# Design review: an antibody Fv against NapD

Target, the chaperone NapD from Psychromonas: MQQAELHISSLIVHMRPHKSESIKKSINAFCGAEVVSISEQGKGIVLLESSHQREIMEVIDNINDLDGVLNTGLVYHEFEKIEYEEEKSPESKEII

Starting Fv: VH: QVQLQESGPGLVKPSETLSLTCTVSGFSIDFLQIHWVRQAPGKGLEWLGVIDSSGWTVYNTPFTSRLTISVDTSKNQFSLKLSSVTAADTAVYYCARRRLSYLDHWGQGTLVTVSS VL: EIVLTQSPDFQSVTPKEKVTITCRASQSVLSGVHWYQQKPDQSPKLLIKHAPILESGIPSRFSGSGSGTDFTLTINSLEAEDAATYYCQQLYNQRITFGQGTKLEIK

Predicted complex (target, then binder):
Amino acid sequence: MQQAELHISSLIVHMRPHKSESIKKSINAFCGAEVVSISEQGKGIVLLESSHQREIMEVIDNINDLDGVLNTGLVYHEFEKIEYEEEKSPESKEII
Amino acid sequence: QVQLQESGPGLVKPSETLSLTCTVSGFSIDFLQIHWVRQAPGKGLEWLGVIDSSGWTVYNTPFTSRLTISVDTSKNQFSLKLSSVTAADTAVYYCARRRLSYLDHWGQGTLVTVSS
Amino acid sequence: EIVLTQSPDFQSVTPKEKVTITCRASQSVLSGVHWYQQKPDQSPKLLIKHAPILESGIPSRFSGSGSGTDFTLTINSLEAEDAATYYCQQLYNQRITFGQGTKLEIK
């Protein structure tokens, strides 16, 4: 595979306000996740980034399972294809 | 413009406390994590710990008894204190900003030498 | 603690060669390995994130791959300015570990 994809998602996490510190710490412990803000009412904005969409979905599932998380909503999802130069090994050279 | 800058004394005597400051600018410290990393001369990178803007910390296990990381939000400053230093604590000390699971911006580093 | 083991520790390389550096994690970190380049007397610089994703402004001769426990950094056609020490990094449970580093020198 000579291509890689960058997947970026913004997630709204609705949480019990008194649990917000523990939820923030748990989310920030996941790979490719970062809490951007949490309102006083318990509305959190979470940034997710990975090279695989399934890893983002796995993190979202883990966030949904946290104690005090009421629901999550995907606000934005984007991916970018990133092309690399092909490897030029002796075995892969065209002999024409 | 995102900037982090470490500062502190260049020389610390054995058994004393090493104190450093990281001043941040160009971004909000709300929900920010600052990581401290050091590098002994000719050696690799060693993670020391992390602090967020609320003052919550995690320390690397070997340093839990000697390390204190703190924040002064009114000054946009993060501080590191390492007590009971020896020559093994001679290193360049960096502060760095977390983005997601990586460190996207690093300070220039400050050398601290532990010597009599 | 998740241990990252790099290979090789040191490599002397010729310009234009392809260079491959490996990083092995002691347990799965999914795609969560990131690579830094550190030139002498400089701070580390983020090079690659999330295993294969180049940071903005990094030349396309750099590439990364891997998932789970085995990761690679490749320099397709080495340039003299690529002489540096390279570190892999992961973050798990708020804790960061680095590989021990791989130093590349030009022959």

The site on NapD combines a helix carrying Lys24, Lys25, Asn28 and Ala29, strands at Ala33–Ile38 and Leu47–Ser50, and a polar stretch from Ser51 to Glu55. Beside these lies a largely hydrophobic patch of Ala4, Leu6, Ile82 and Tyr84. Residues are numbered sequentially along each chain, not by an antibody scheme.

Every structure and every effect on binding described here comes from computation, not experiment. Each variant is made from, and compared with, the best design so far, called the reference.

Variant 1. In this model, heavy-chain Gln33Leu, in CDR-H1, appears to leave the Fv far worse at binding NapD. The glutamine only grazes target Asn28, yet with leucine the Fv has no reliable placement on the target. So slight a contact does not explain so large a loss. The starting design remains the reference.

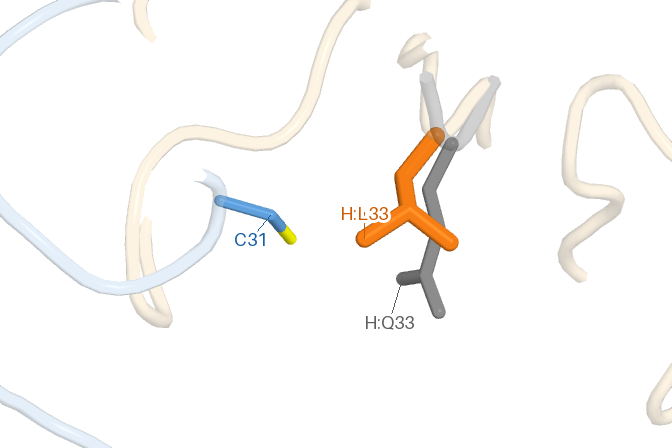
Heavy-chain Gln33Leu near target Cys31, with the old binder laid onto the new pose, the old side chain gray, the new one orange and the target blue. Throughout, dashed lines are the polar contacts of just the one model drawn; the text goes by what most predictions agree on, which may be fewer bonds.

Variant 2. Checked in silico, light-chain Leu54Glu, in CDR-L2, looks like a large downgrade and is not kept. The leucine rests against target Tyr84 and hydrogen-bonds to it through the backbone, whereas the glutamate variant yields no trustworthy complex. A carboxylate is probably a poor substitute for a hydrocarbon against this ring, especially with target Glu85 next along the chain.

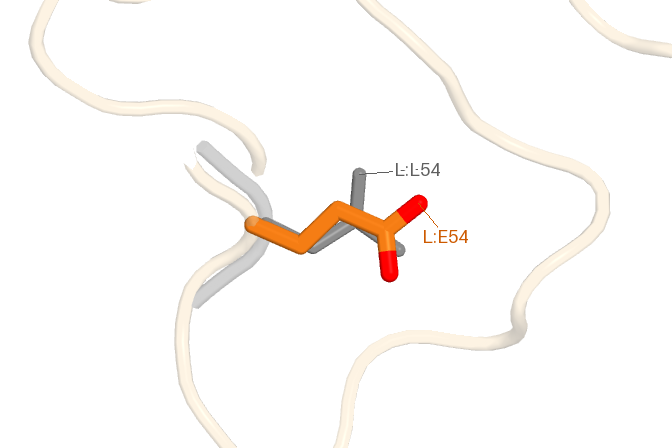
Light-chain Leu54Glu, with the old binder overlaid on the new pose and no target residue close enough to draw.

Variant 3. The heavy-chain Trp56Phe variant, in CDR-H2, is one to drop, with weaker predicted binding. Both rings lie against target Lys25. Elsewhere, heavy-chain Ser54 gains a hydrogen bond to target Lys24, while light-chain Lys49 loses its salt bridge to target Glu49. The cost may come from that lost bridge, or from the smaller ring covering the lysine less well.

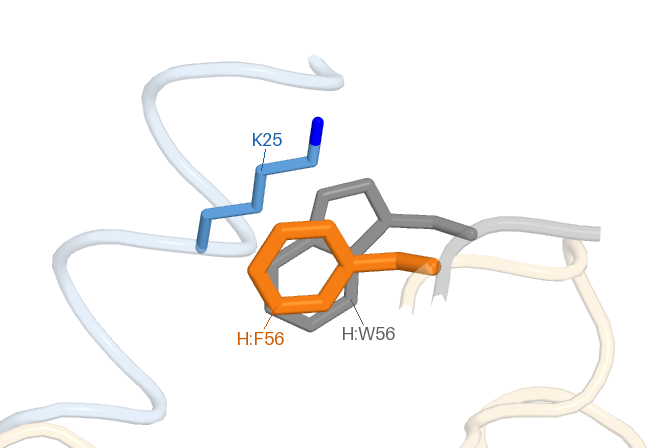
Heavy-chain Trp56Phe beside target Lys25.

Variant 4. Relative to the reference, light-chain Asn93Phe, in CDR-L3, makes the Fv a far poorer predicted binder. The asparagine shares a backbone-to-backbone hydrogen bond with target Ala29; with phenylalanine, the binding mode is uncertain. That bond needs no particular side chain, so the harm may be indirect, with the bulky ring disturbing the loop. Asparagine stays.

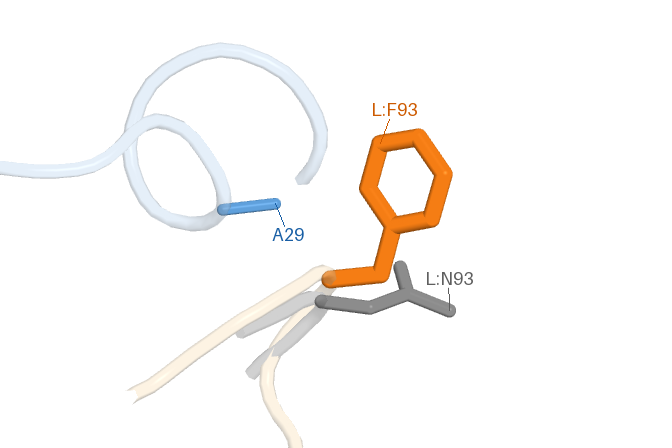
Light-chain Asn93Phe beside target Ala29.

Variant 5. For light-chain Gln94Ile, also in CDR-L3, the computed verdict is an impaired binder, and the reference stands. The glutamine hydrogen-bonds to the backbone of target Lys25 and lies against target Asn28 and Ala29. The isoleucine variant cannot be placed with confidence. Its branched side chain has no hydrogen-bonding group, which plausibly costs it a hold on the helix.

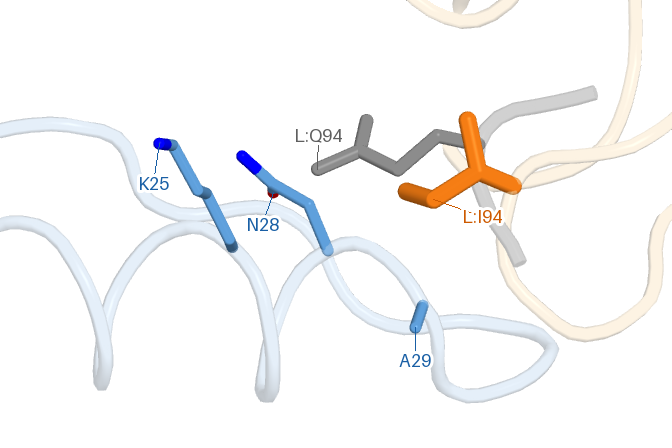
Light-chain Gln94Ile with target Lys25, Asn28 and Ala29.

Variant 6. In this model, light-chain Ile53Val, in CDR-L2, appears to leave binding about the same. Isoleucine touches target Ala4, Leu6, Ser51 and Ile82 and makes a backbone hydrogen bond to Tyr84. Valine keeps only Leu6 and Ile82, and light-chain Leu54 also loses its backbone bond to Tyr84. This suggests that the retained hydrophobic contacts are the ones that matter. With no gain, the change is not adopted.

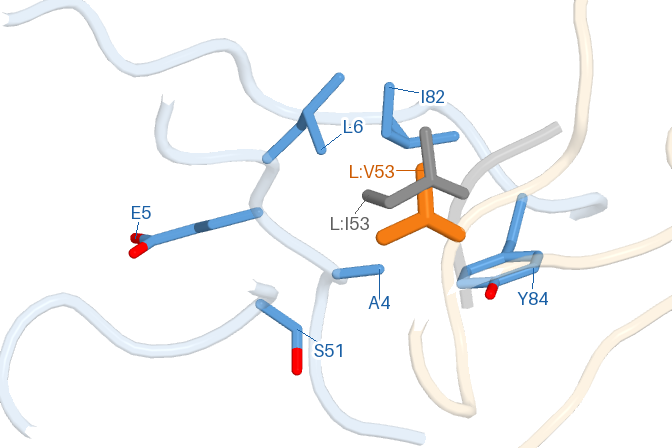
Light-chain Ile53Val among target Ala4, Glu5, Leu6, Ser51, Ile82 and Tyr84.

Variant 7. Checked computationally, heavy-chain Phe31Asn, in CDR-H1, looks like a downgrade. The phenylalanine spreads across target Lys24 and the strand from Val35 to Ile38. Asparagine reaches only Val36, touching it and hydrogen-bonding to its backbone, while light-chain Ile53 and Leu54 lose their backbone bonds to target Tyr84. The new polar contact apparently cannot replace the ring's broad coverage, and phenylalanine stays.

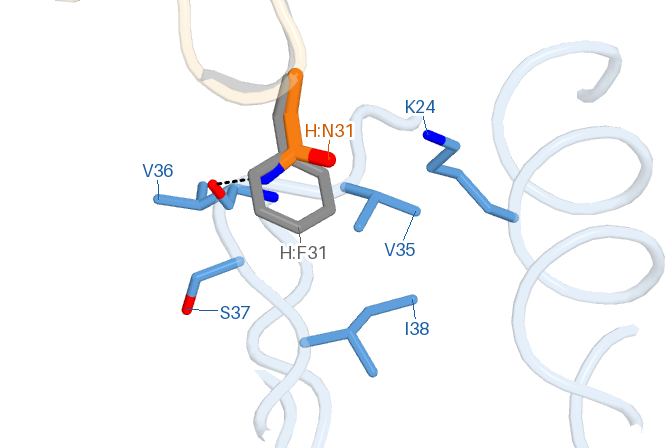
Heavy-chain Phe31Asn with target Lys24 and Val35 through Ile38.

Variant 8. The heavy-chain Phe31Ser variant is dropped, as it is predicted to bind worse. Serine is too small to span the surface that phenylalanine covers, from target Lys24 to the Val35–Ile38 strand, and no dependable pose emerges. Together with the asparagine result, this points to a need for a large nonpolar side chain here.

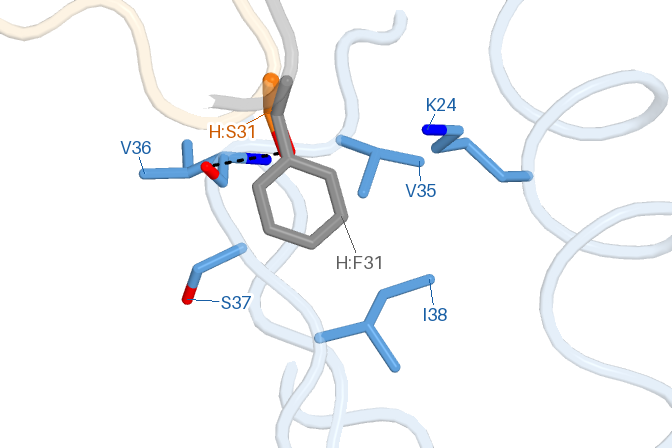
Heavy-chain Phe31Ser with target Lys24 and Val35 through Ile38.

Variant 9. Against the reference, light-chain Ser31Val, in CDR-L1, gives a far poorer modelled binder and is set aside. The serine hydrogen-bonds to target Ser51 and Glu55, with a further backbone bond to Glu55. With valine, the Fv finds no convincing position. Losing the hydroxyl and bringing a branched hydrocarbon into this polar spot are both likely costs.

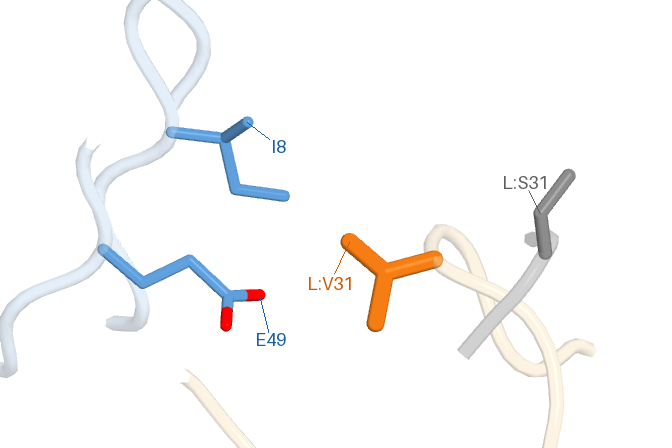
Light-chain Ser31Val with target Ile8 and Glu49, the old binder overlaid on the new pose.

Variant 10. For light-chain Ser31Arg, the predicted verdict is a severely impaired binder. Arginine could in principle pair with target Glu55, but the serine's bonds to Ser51 and Glu55 give way to an uncertain complex. The long side chain probably cannot fit where the hydroxyl sits, however suitable its charge. The reference is unchanged.

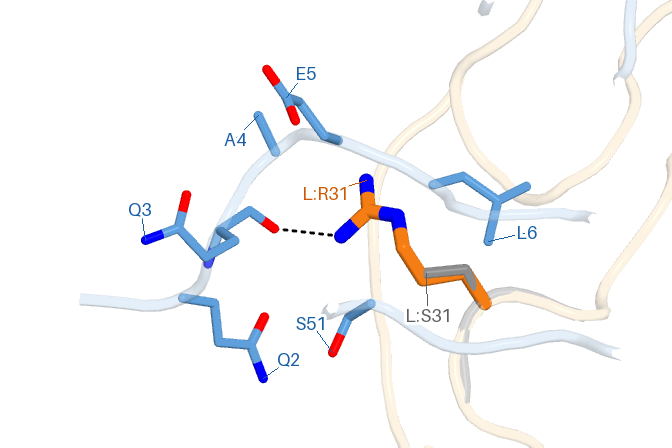
Light-chain Ser31Arg with target Gln2 through Leu6 and Ser51, the old binder overlaid on the new pose.

Variant 11. In this model, light-chain Gln94Asn appears to leave the Fv better at binding NapD, and it becomes the reference. The shorter amide keeps the hydrogen bond to the backbone of target Lys25 and the contact with Ala29. It gives up target Asn28, and light-chain Leu54 loses its backbone bond to target Tyr84. The contacts alone do not explain the gain. Possibly asparagine makes the bond that isoleucine cannot, with less flexibility to surrender than glutamine.

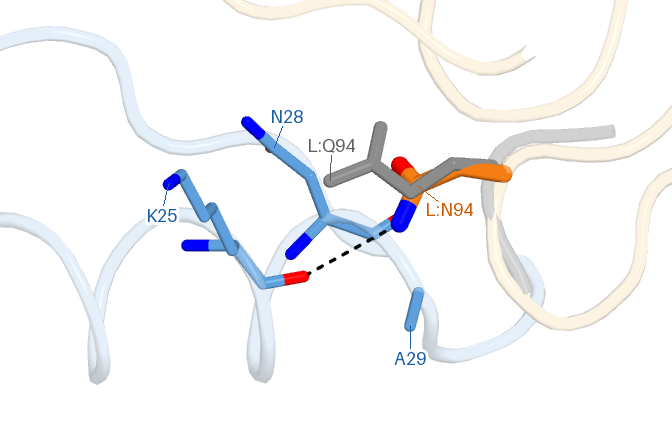
Light-chain Gln94Asn with target Lys25, Asn28 and Ala29.

Variant 12. Checked in silico, heavy-chain Leu100Phe, in CDR-H3, looks like an upgrade and joins light-chain Asn94 in the reference. The leucine sits against target Gly32, Ala33, Leu47 and Glu49, with a backbone hydrogen bond to Glu34. Phenylalanine keeps that bond and trades Ala33 for packing against Glu34 and Leu48. Light-chain Ser31 also gains a hydrogen bond to target His52. The larger, flat ring seems to cover these strands more fully.

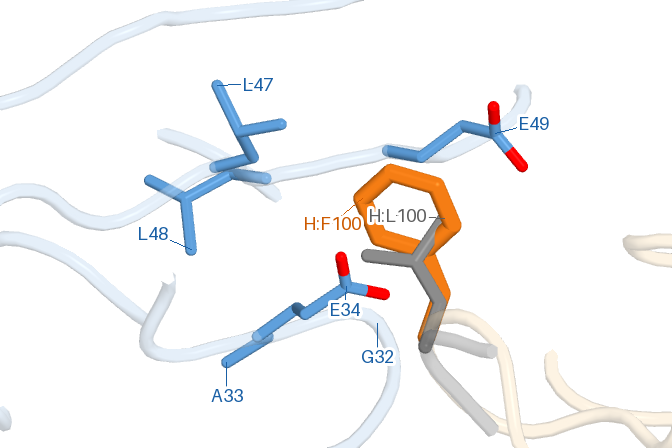
Heavy-chain Leu100Phe among target Gly32 through Glu34 and Leu47 through Glu49.

Variant 13. The light-chain Leu30Gly variant, in CDR-L1, is one to drop, with far weaker predicted binding. Leucine leans on target Glu55, whereas glycine holds no consistent contact and the Fv shifts on the target. Light-chain Ser31 loses its hydrogen bonds to target Ser51 and His52, and light-chain Ile53 comes away from Ser51. The leucine may brace the loop in a way that flexible glycine cannot.

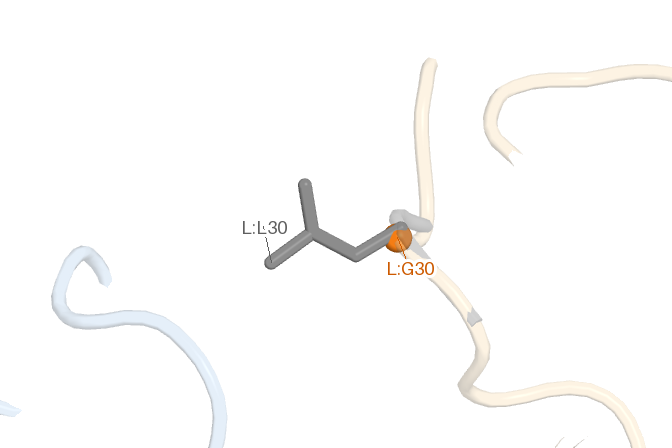
Light-chain Leu30Gly, with the old binder overlaid on the new pose and no target residue close enough to draw.

Variant 14. Relative to the reference, heavy-chain Phe100Pro makes a poorer predicted binder, so phenylalanine stays. Proline still touches target Gly32, Leu47 and Glu49, but loses Leu48 and both the packing and the backbone bond at Glu34. Light-chain Ser31 loses its bond to target His52, although light-chain Leu54 regains its own to target Tyr84. Proline's smaller ring and lack of a backbone NH probably account for the decline.

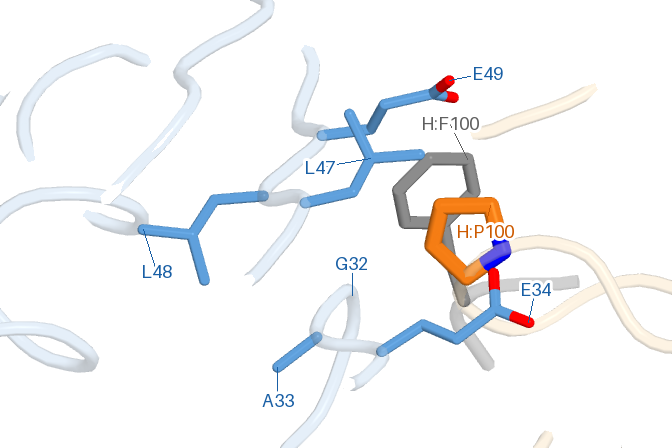
Heavy-chain Phe100Pro among target Gly32 through Glu34 and Leu47 through Glu49.

Variant 15. For light-chain Ser31Asn, the computed verdict is a greatly impaired binder, and serine is retained. Asparagine still hydrogen-bonds to target Ser51 and Glu55 and presses against the latter, but lacks serine's bond to His52 and backbone bond to Glu55. Light-chain Leu30 also leaves Glu55, while light-chain Asn93 and heavy-chain Arg98 lose their bonds to the target backbone at Ala29 and Ala33, respectively. As with valine and arginine, extra bulk seems to unsettle a close fit.

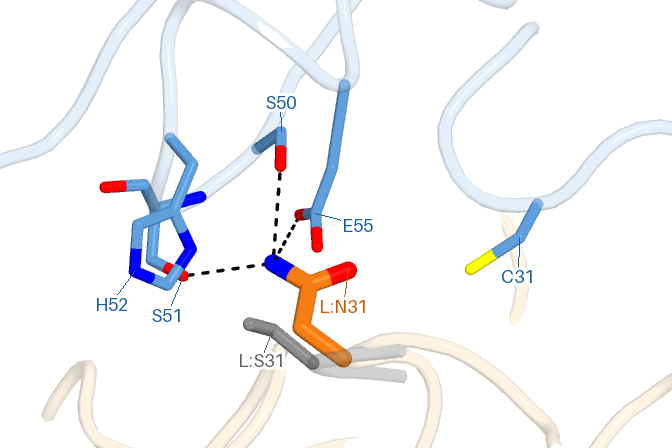
Light-chain Ser31Asn with target Cys31, Ser50, Ser51, His52 and Glu55.

Variant 16. In this model, light-chain His50Lys, in CDR-L2, appears to leave the Fv far worse at binding, and it is discarded. The histidine hydrogen-bonds to target Glu49, lies against Glu49 and Ser50, and makes a backbone bond to Ser51. Lysine leaves the pose in doubt. A flexible cation apparently cannot stand in for the ring's shape and directed bonding, even beside a glutamate.

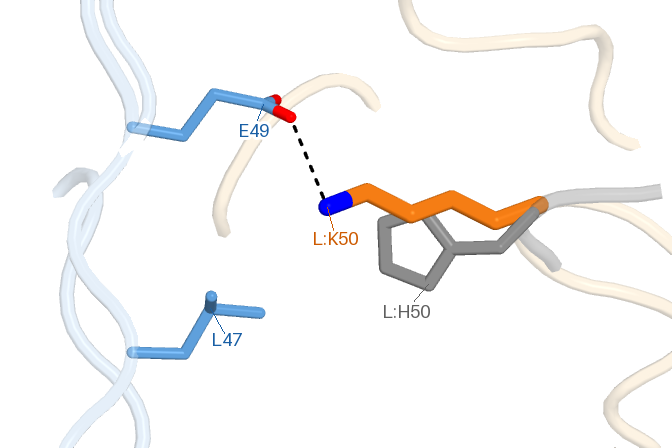
Light-chain His50Lys with target Leu47 and Glu49, the old binder overlaid on the new pose.

Variant 17. Checked computationally, light-chain Lys49Tyr, in the framework, looks like a large downgrade and is not kept. The lysine forms a salt bridge with target Glu49 in the starting design, but only brushes Leu6 and Glu49 in the reference. Tyrosine gives no reliable complex. These faint contacts do not explain the loss, though crowding by the ring or removal of charge near an acidic surface may contribute.

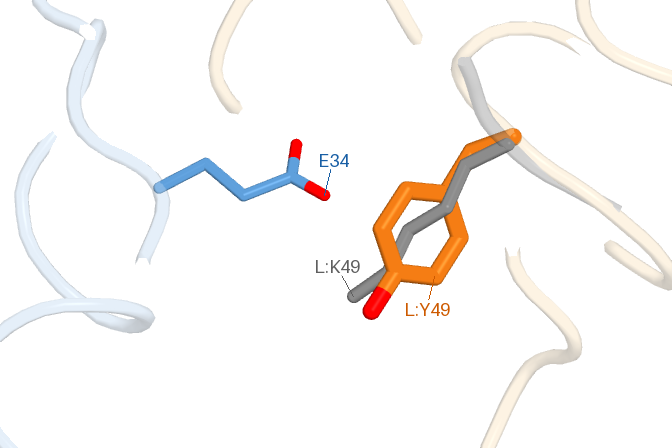
Light-chain Lys49Tyr with target Glu34, the old binder overlaid on the new pose.

The best design carries light-chain Gln94Asn and heavy-chain Leu100Phe. It is predicted to bind far better than the starting Fv, and its interface is modelled with confidence.

Final Fv: VH: QVQLQESGPGLVKPSETLSLTCTVSGFSIDFLQIHWVRQAPGKGLEWLGVIDSSGWTVYNTPFTSRLTISVDTSKNQFSLKLSSVTAADTAVYYCARRRFSYLDHWGQGTLVTVSS VL: EIVLTQSPDFQSVTPKEKVTITCRASQSVLSGVHWYQQKPDQSPKLLIKHAPILESGIPSRFSGSGSGTDFTLTINSLEAEDAATYYCQQLYNNRITFGQGTKLEIK

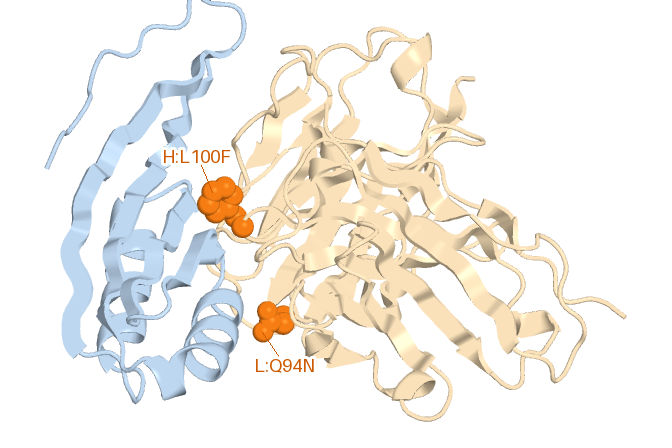
The whole final complex, with NapD pale blue, the Fv pale orange, and the side chains from light-chain Gln94Asn and heavy-chain Leu100Phe as orange spheres.

Over the target's strands, the predictions favor broad aromatic side chains: heavy-chain Phe31 across Val35–Ile38, and heavy-chain Phe100 across Gly32, Glu34 and Leu47–Glu49, with its backbone free to bond to Glu34. Against target Lys25, they prefer tryptophan to phenylalanine at heavy-chain 56. On the patch formed by target Leu6, Ile82 and Tyr84, they favor aliphatic residues, with isoleucine or valine at light-chain 53 and leucine at 54.

At the polar contacts, they favor compact, closely fitted groups. These are light-chain Ser31 among target Ser51, His52 and Glu55, with light-chain Leu30 beside it; light-chain His50 at target Glu49; and light-chain Asn94 at the backbone of target Lys25. The salt bridges from heavy-chain Asp52 and Arg99 to target Lys24 and Glu34 persist in the final model, but no variant tests them.

The predictions argue against small polar residues at heavy-chain 31, proline at heavy-chain 100, glycine at light-chain 30, larger residues at light-chain 31 and glutamate at light-chain 54. They also disfavor the hydrophobic or aromatic replacements tried at heavy-chain 33 and light-chain 49, 93 and 94, even where the original side chain makes little contact. Although the site is rich in glutamate, neither added positive charge helps, which suggests that fit and hydrogen-bond geometry count for more here than charge alone.